Scientist: The target is a metal-dependent hydrolase from Halobacteria: MRFTLLGTGDVLGVPPPFQTLADANAAARRRRCGALIETETTTLLLDVPPEFRDGIRQADVGSVDAAFVTHWHHDHVGGIDDLALTARFLDIPLYLTATAQDRFAQEKPYLTDSVAIRNLMHGEPVTVGDIEITPIPVAHDRPECDTLAFRLETGTETMVYAPDFENWCPDMPGGKMYTNADLAVLEATPAIAPELLSSDVPTPDPVTKAAASRTVLTHLNEYMLGKSTATLEAMAAEEGYELGEDFASYTA

The starting nanobody, numbered sequentially along its chain, is: QVQLQESGGGLVQAGGSLRLSCAASGSIYSIKLMGWYRQAPGKQRELVAHSLSSGTTVYADSVKGRFTISRDNAKNTVYLQMNSLKPEDTAVYYCNALVRDRNNTIDNYWGQGTQVTVSS

Backbone model:
Amino acid sequence: MRFTLLGTGDVLGVPPPFQTLADANAAARRRRCGALIETETTTLLLDVPPEFRDGIRQADVGSVDAAFVTHWHHDHVGGIDDLALTARFLDIPLYLTATAQDRFAQEKPYLTDSVAIRNLMHGEPVTVGDIEITPIPVAHDRPECDTLAFRLETGTETMVYAPDFENWCPDMPGGKMYTNADLAVLEATPAIAPELLSSDVPTPDPVTKAAASRTVLTHLNEYMLGKSTATLEAMAAEEGYELGEDFASYTA
Amino acid sequence: QVQLQESGGGLVQAGGSLRLSCAASGSIYSIKLMGWYRQAPGKQRELVAHSLSSGTTVYADSVKGRFTISRDNAKNTVYLQMNSLKPEDTAVYYCNALVRDRNNTIDNYWGQGTQVTVSS
Repeated sequence: MRFTLLGTGDVLGVPPPFQTLADANAAARRRRCGALIETETTTLLLDVPPEFRDGIRQADVGSVDAAFVTHWHHDHVGGIDDLALTARFLDIPLYLTATAQDRFAQEKPYLTDSVAIRNLMHGEPVTVGDIEITPIPVAHDRPECDTLAFRLETGTETMVYAPDFENWCPDMPGGKMYTNADLAVLEATPAIAPELLSSDVPTPDPVTKAAASRTVLTHLNEYMLGKSTATLEAMAAEEGYELGEDFASYTA
Repeated sequence: QVQLQESGGGLVQAGGSLRLSCAASGSIYSIKLMGWYRQAPGKQRELVAHSLSSGTTVYADSVKGRFTISRDNAKNTVYLQMNSLKPEDTAVYYCNALVRDRNNTIDNYWGQGTQVTVSS
């Protein structure tokens, strides 16, 4: 599997729309979070950020076999109108939880006939081509654990995508679903700025640090952290992690 | 396809010094990071030092002030100067690199390891 990051920024993006910060951050640029996963036969889209249209054009993909959404927040669904209008020509199904389906129907009633909606259930795998995708609930925003991580498996490789991740949900069988991954793409906050976590989210378990052979950090903002990209790279490297880059690809 | 070639390991008495070298060769567009890890028998592999392309260096607490990482970008080579060696520094030392290819793929590469033995 090849994991391509379409965006690595937080909800605001980098730079934020109205922020002017110190020269140390002047070159920093990050789109909102989304990813492509590719095998020889299968291409998946994970989240549909506001930059989706431009991001997909830059990634130069002809189509995707399916799209999956982690949760219904603007930075992860802001491009859904563009996806849905294109999907009617390419038969691209959109995978949503029941909660996200309700939000889609409420906010986007004009799109109900433009895209095929498929159901996601916590812990129940979906197979698309040669990839098995398991949605895993994670703590991101309390009081509900309705944000997803995705565990992606082929016959030979396992990858995890958790762009909005503060901790594991209570009651989930934790270690097995998050561990023994060849590559994990995880939110940076628990690893490099845990003081910014919501006070109602428990401190990250040390098992999270041993979840994968290779860990790439995403969902970050130099402007909001008050640190240069070089400083954040050094902080990630100290933990044995990598800082994610827009349009970089990663293999296990 | 990238290969990492390590050299400079061996046996040394406590308080002595060694210098490790690692040269990267193959299909390299740029190197984001070169560094060293070590693994003692029965223990997990641990970070020793990183040299980032920014010029920033990172050290494990156990080696700060004794070990120095340096880099020759023209030769794609990283060095580890190990001073004031202790018996607990005995391990296999692995070179590590994060390498970008021409397709903007970033991959992680490892050397085969070089033994460092510090006698008391």

Colleague: All structures and outcomes here come from computation, and none from experiment.

Scientist: What do His50Tyr, Arg100Leu and Asn104Leu do to the nanobody?

Colleague: That candidate ranks far lower than the start, our baseline. No reliable pose emerges. In the baseline, CDR2's His50 hydrogen-bonds to the backbone of target Ala237, while in CDR3, Arg100 forms a salt bridge with target Glu245 and Asn104 hydrogen-bonds to the backbone of target Phe247. Leucine's side chain can make neither CDR3 bond, a possible reason for the drop.

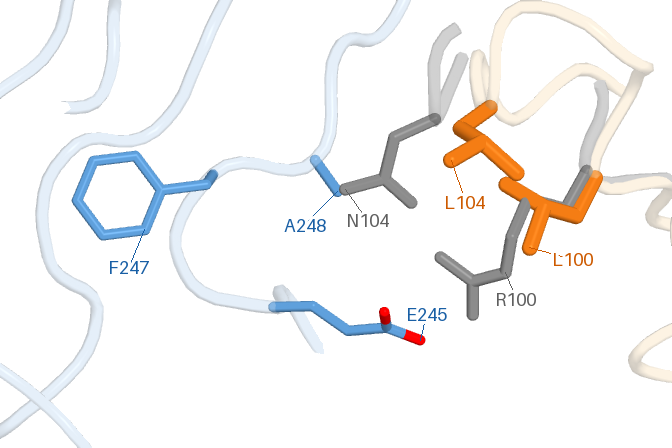
Asn104Leu and Arg100Leu overlaid on the baseline pose near target Glu245 and Phe247, with old side chains gray, new ones orange and target residues blue. In every panel, a dashed line is a polar contact in that particular model; the text counts only contacts that most of the models share.

Scientist: What about Leu52Phe, Ile106Val and Asp107Tyr?

Colleague: The combination underperforms in silico. In CDR2, Phe52 trades leucine's contact with target Ala234 for Ala237, which the binder's His50 leaves. In CDR3, Val106 keeps its backbone bonds to target Arg214 and Ser249 but no longer reaches Ala248. Tyr107 gives up a salt bridge to target Arg214 and a hydrogen bond to Thr251. Their effects can't be separated here.

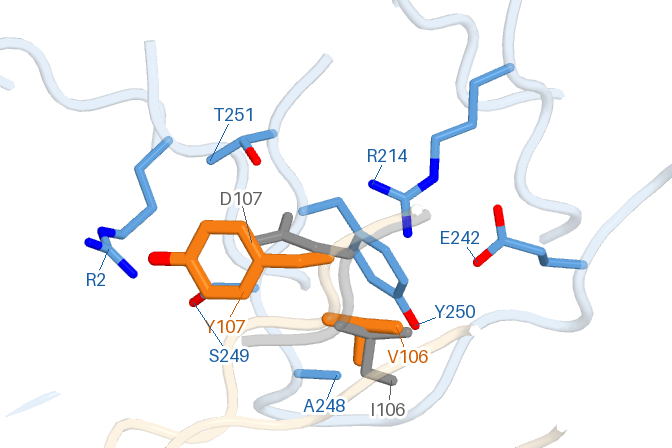
Ile106Val and Asp107Tyr near target Arg214, Ala248, Ser249 and Thr251.

Scientist: And Asn104Gly with Thr105Ile?

Colleague: By the model, this one is much less likely to bind, and its placement is uncertain. In the baseline, both residues lie against Ser249 on a target strand, Asn104 through a backbone hydrogen bond. Glycine removes the side chain that bonds to target Phe247 and may loosen the loop, while isoleucine replaces a hydroxyl with hydrocarbon.

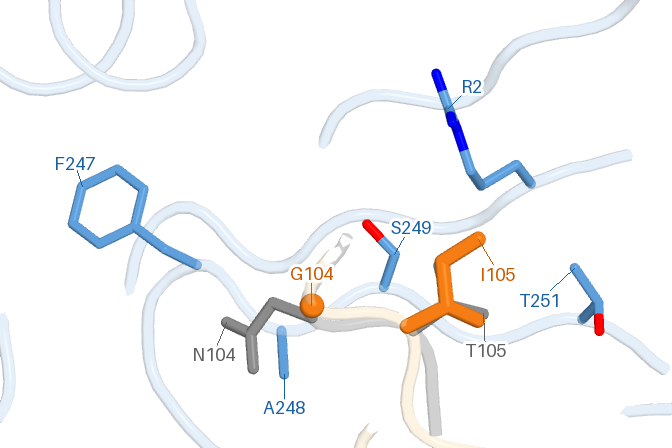
Asn104Gly and Thr105Ile beside target Phe247, Ala248 and Ser249.

Scientist: How do Ser54Lys and Ile106Ser fare?

Colleague: The calculation strongly disfavors them. It offers no dependable pose. CDR2's Ser54 only grazes target Ala230, whereas Ile106 rests against target Ala248 and Tyr250. A small, polar serine would plausibly sacrifice that hydrophobic packing, though the lysine may contribute too.

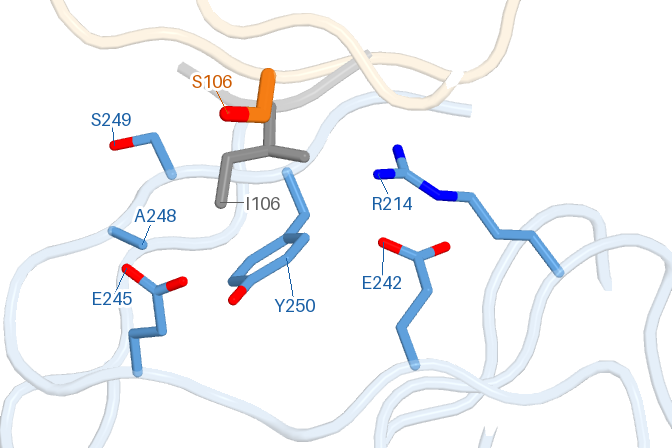
Ile106Ser overlaid on the baseline pose near target Ala248 and Tyr250.

Scientist: Suppose we take Ser54Arg, Leu98Phe and Arg100Glu.

Colleague: That set is predicted to diminish binding sharply, with no trustworthy pose. Glutamate at 100 would face target Glu245, turning attraction into likely repulsion. Phenylalanine also adds bulk where CDR3's Leu98 meets target Glu242, and arginine does so near target Ala230.

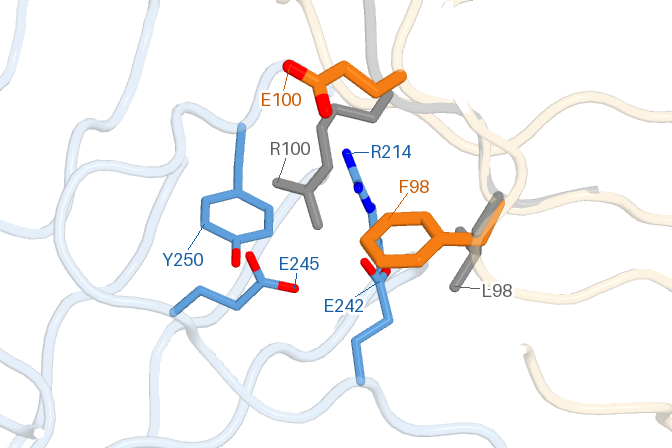
Leu98Phe and Arg100Glu overlaid on the baseline pose near target Glu242 and Glu245.

Scientist: What comes of Leu33Tyr and Arg100Trp?

Colleague: They rank far below the baseline. Position 33, in CDR1, shifts from brushing target Ala237 to brushing Glu242. Trp100 lies against target Glu245 and Ala248 but cannot form a salt bridge, and the binder's His50 and Thr105 lose their contacts. Aromatic packing seems a poor substitute for the charge pair.

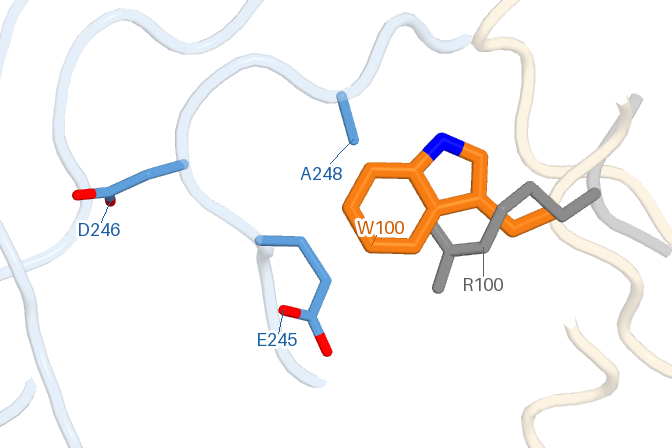
Arg100Trp beside target Glu245 and Ala248.

Scientist: And Thr105Leu alone?

Colleague: It is disfavored by the calculation. Leucine keeps the contact with target Ser249 and adds Tyr250, while the binder's His50 loses its hydrogen bond to target Ala237. The contacts don't clearly explain the drop, but extra hydrophobic bulk brings no predicted benefit here.

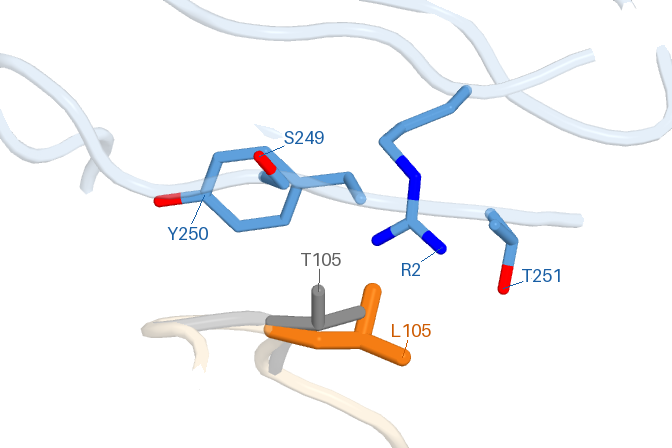
Thr105Leu near target Ser249 and Tyr250.

Scientist: How about Tyr29Phe with Arg100Pro?

Colleague: The pair underperforms badly in silico. CDR1's position 29 has no consistent target contact with either residue. Pro100 loses target Glu245, and the binder's His50, Leu52 and Asp107 each lose a contact too. Proline may reshape CDR3 besides removing its positive charge.

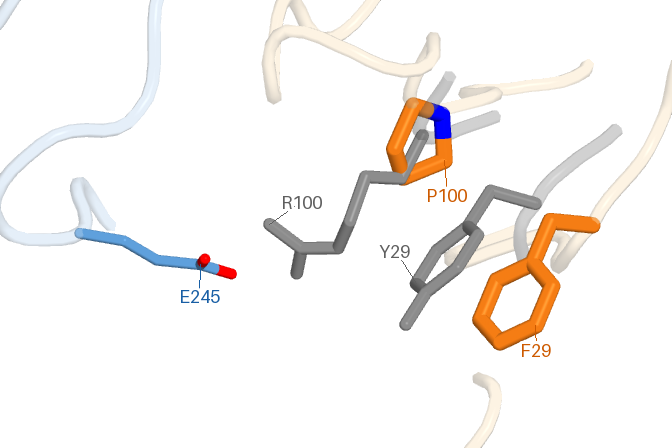
Tyr29Phe and Arg100Pro, shown with target Glu245.

Scientist: What happens with Leu52Phe, Ser54Arg and Arg100Leu?

Colleague: This candidate ranks much lower, with no credible pose. Two larger side chains would sit by the target helix carrying Ala230, Glu233 and Ala234, and the salt bridge to target Glu245 becomes impossible. Every replacement of Arg100 so far accompanies a large drop, suggesting it matters, although it never changes alone.

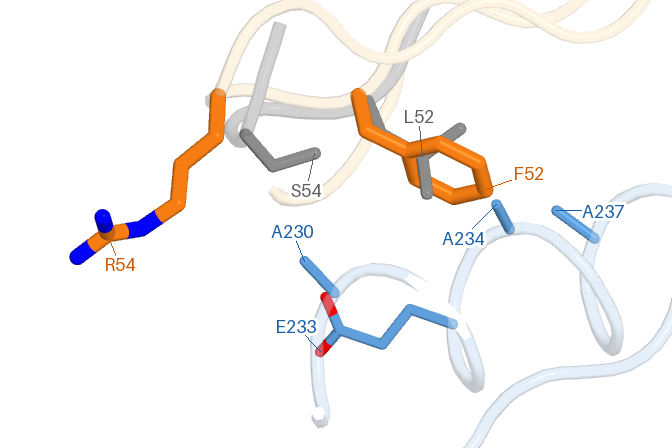
Leu52Phe and Ser54Arg overlaid on the baseline pose near target Ala230, Glu233 and Ala234.

Scientist: What does Thr56Ile do?

Colleague: It is predicted to boost binding, and becomes the baseline. In CDR2, threonine contacts target Ala234, while isoleucine covers both Ala234 and Ala230, a helical turn apart. Its longer, nonpolar side chain probably suits their methyl groups. As the only change, it gets the credit.

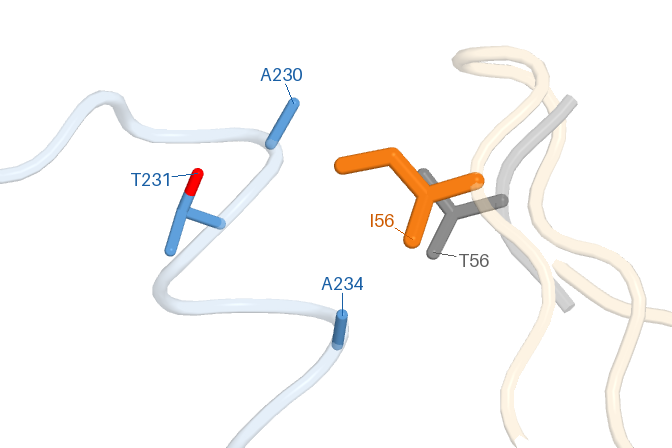
Thr56Ile beside target Ala230 and Ala234.

Scientist: From there, what about Leu33Val, Ile56Leu and Ile106Thr?

Colleague: Binding becomes far less likely, by the model. The pose is unresolved. Valine shortens a side chain that only skims target Ala237, and leucine alters the branching over the helix's alanines. Threonine puts a hydroxyl where Ile106 meets target Ala248 and Tyr250. The valine, serine and threonine candidates together suggest that 106 prefers isoleucine's hydrophobic bulk, though each carries other changes.

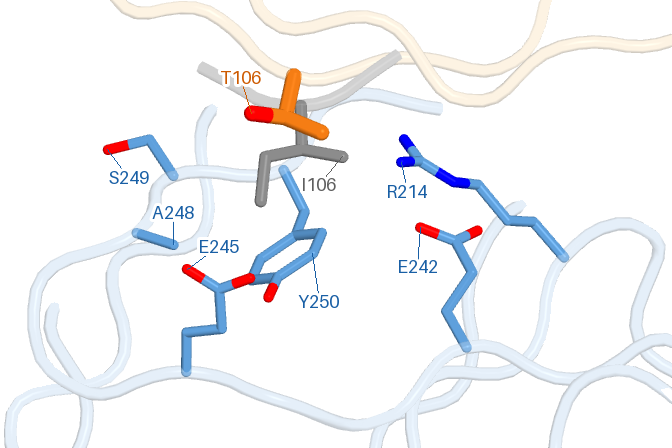
Ile106Thr overlaid on the baseline pose near target Ala248 and Tyr250.

Scientist: And Tyr29Phe with Asn108Ala?

Colleague: This pair outperforms the baseline in silico and replaces it. Phe29 makes no lasting target contact, but CDR3's Ala108 settles against target Arg214, which asparagine hardly reaches. The binder's Asp107 gains a hydrogen bond to the backbone of target Thr251, while Ile106 loses target Ala248. The smaller residue may let the loop fit more closely, although its effect isn't isolated.

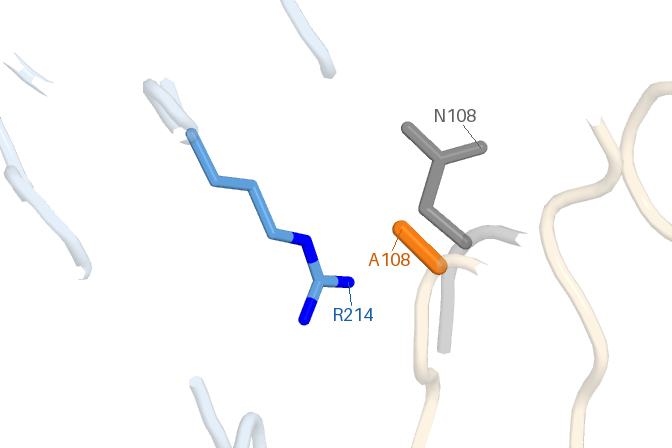
Asn108Ala beside target Arg214.

Scientist: What about Phe29Tyr, His50Met and Asp107Tyr?

Colleague: The calculation favors them, so all three carry forward. The restored Tyr29 has no regular target contact. Met50 gives up histidine's hold on target Ala237, and Tyr107 only grazes target Arg214 and Thr251, losing aspartate's salt bridge and hydrogen bonds. The contacts don't explain the gain, but those polar bonds appear dispensable here. Asp107Tyr also appears in a lower-ranking candidate, so the accompanying changes matter.

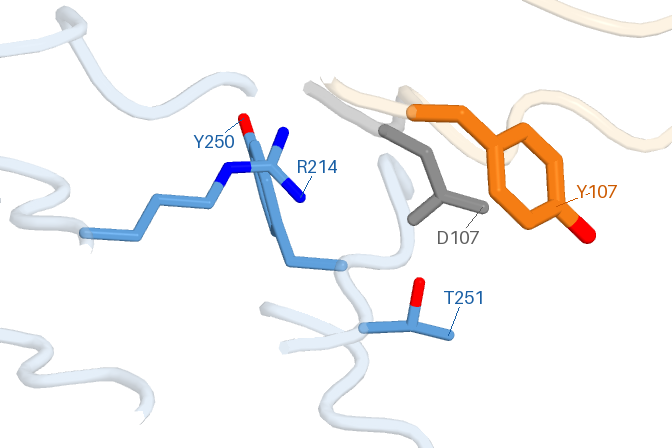
Asp107Tyr near target Arg214 and Thr251.

Scientist: And Ser54Phe, Ile56Thr and Tyr107Arg?

Colleague: That candidate ranks lower than the baseline. Phe54 adds contacts with target Thr229, Ala230 and Glu233, and the binder's Ser53 gains hydrogen bonds to that glutamate. However, Thr56 scarcely reaches the two alanines, the binder's Leu47 and Asn104 lose packing, and Arg107 stays peripheral, near the like-charged target Arg214. Undoing the favored isoleucine probably contributes.

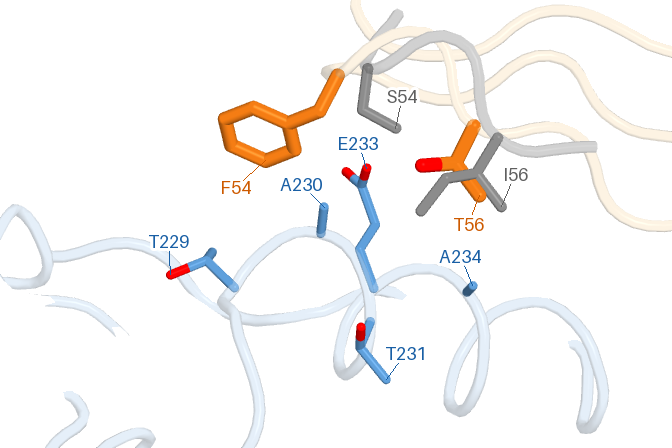
Ser54Phe and Ile56Thr along target Thr229, Ala230, Glu233 and Ala234.

Scientist: Which design is best overall?

Colleague: The one carrying His50Met, Thr56Ile, Asp107Tyr and Asn108Ala. It ranks far above the start, with a confidently predicted interface. Its sequence is: QVQLQESGGGLVQAGGSLRLSCAASGSIYSIKLMGWYRQAPGKQRELVAMSLSSGITVYADSVKGRFTISRDNAKNTVYLQMNSLKPEDTAVYYCNALVRDRNNTIYAYWGQGTQVTVSS

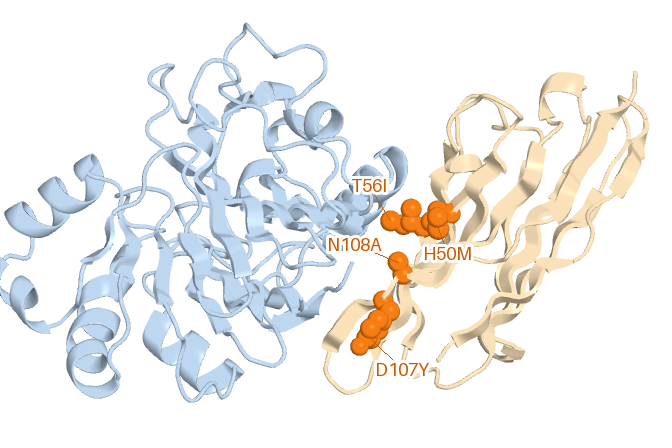
The final complex, target pale blue and binder pale orange, with side chains that differ from the start as orange spheres.

Scientist: So what does this target want from a binder?

Colleague: The predictions favor aliphatic side chains along the target helix from Ala230 to Glu238: the binder's framework Leu47 and CDR2's Leu52, Val58 and Ile56, the last being the best-supported gain. They favor positive charges from the binder's Lys32 and Arg100 at target Glu245, with Leu98 against target Glu242. CDR3 pairs backbone to backbone with target Ser249 through Asn104 and Ile106. Asparagine also bonds to target Phe247, isoleucine covers target Tyr250, and a small Ala108 fits against target Arg214.

The calculation argues against leucine at 105 and, from combined changes only, against replacing Arg100 or Asn104, shrinking Ile106 or making it polar, and enlarging Ser54. Polar bonds from positions 50 and 107 appear optional, and extra contacts alone don't ensure better predicted binding.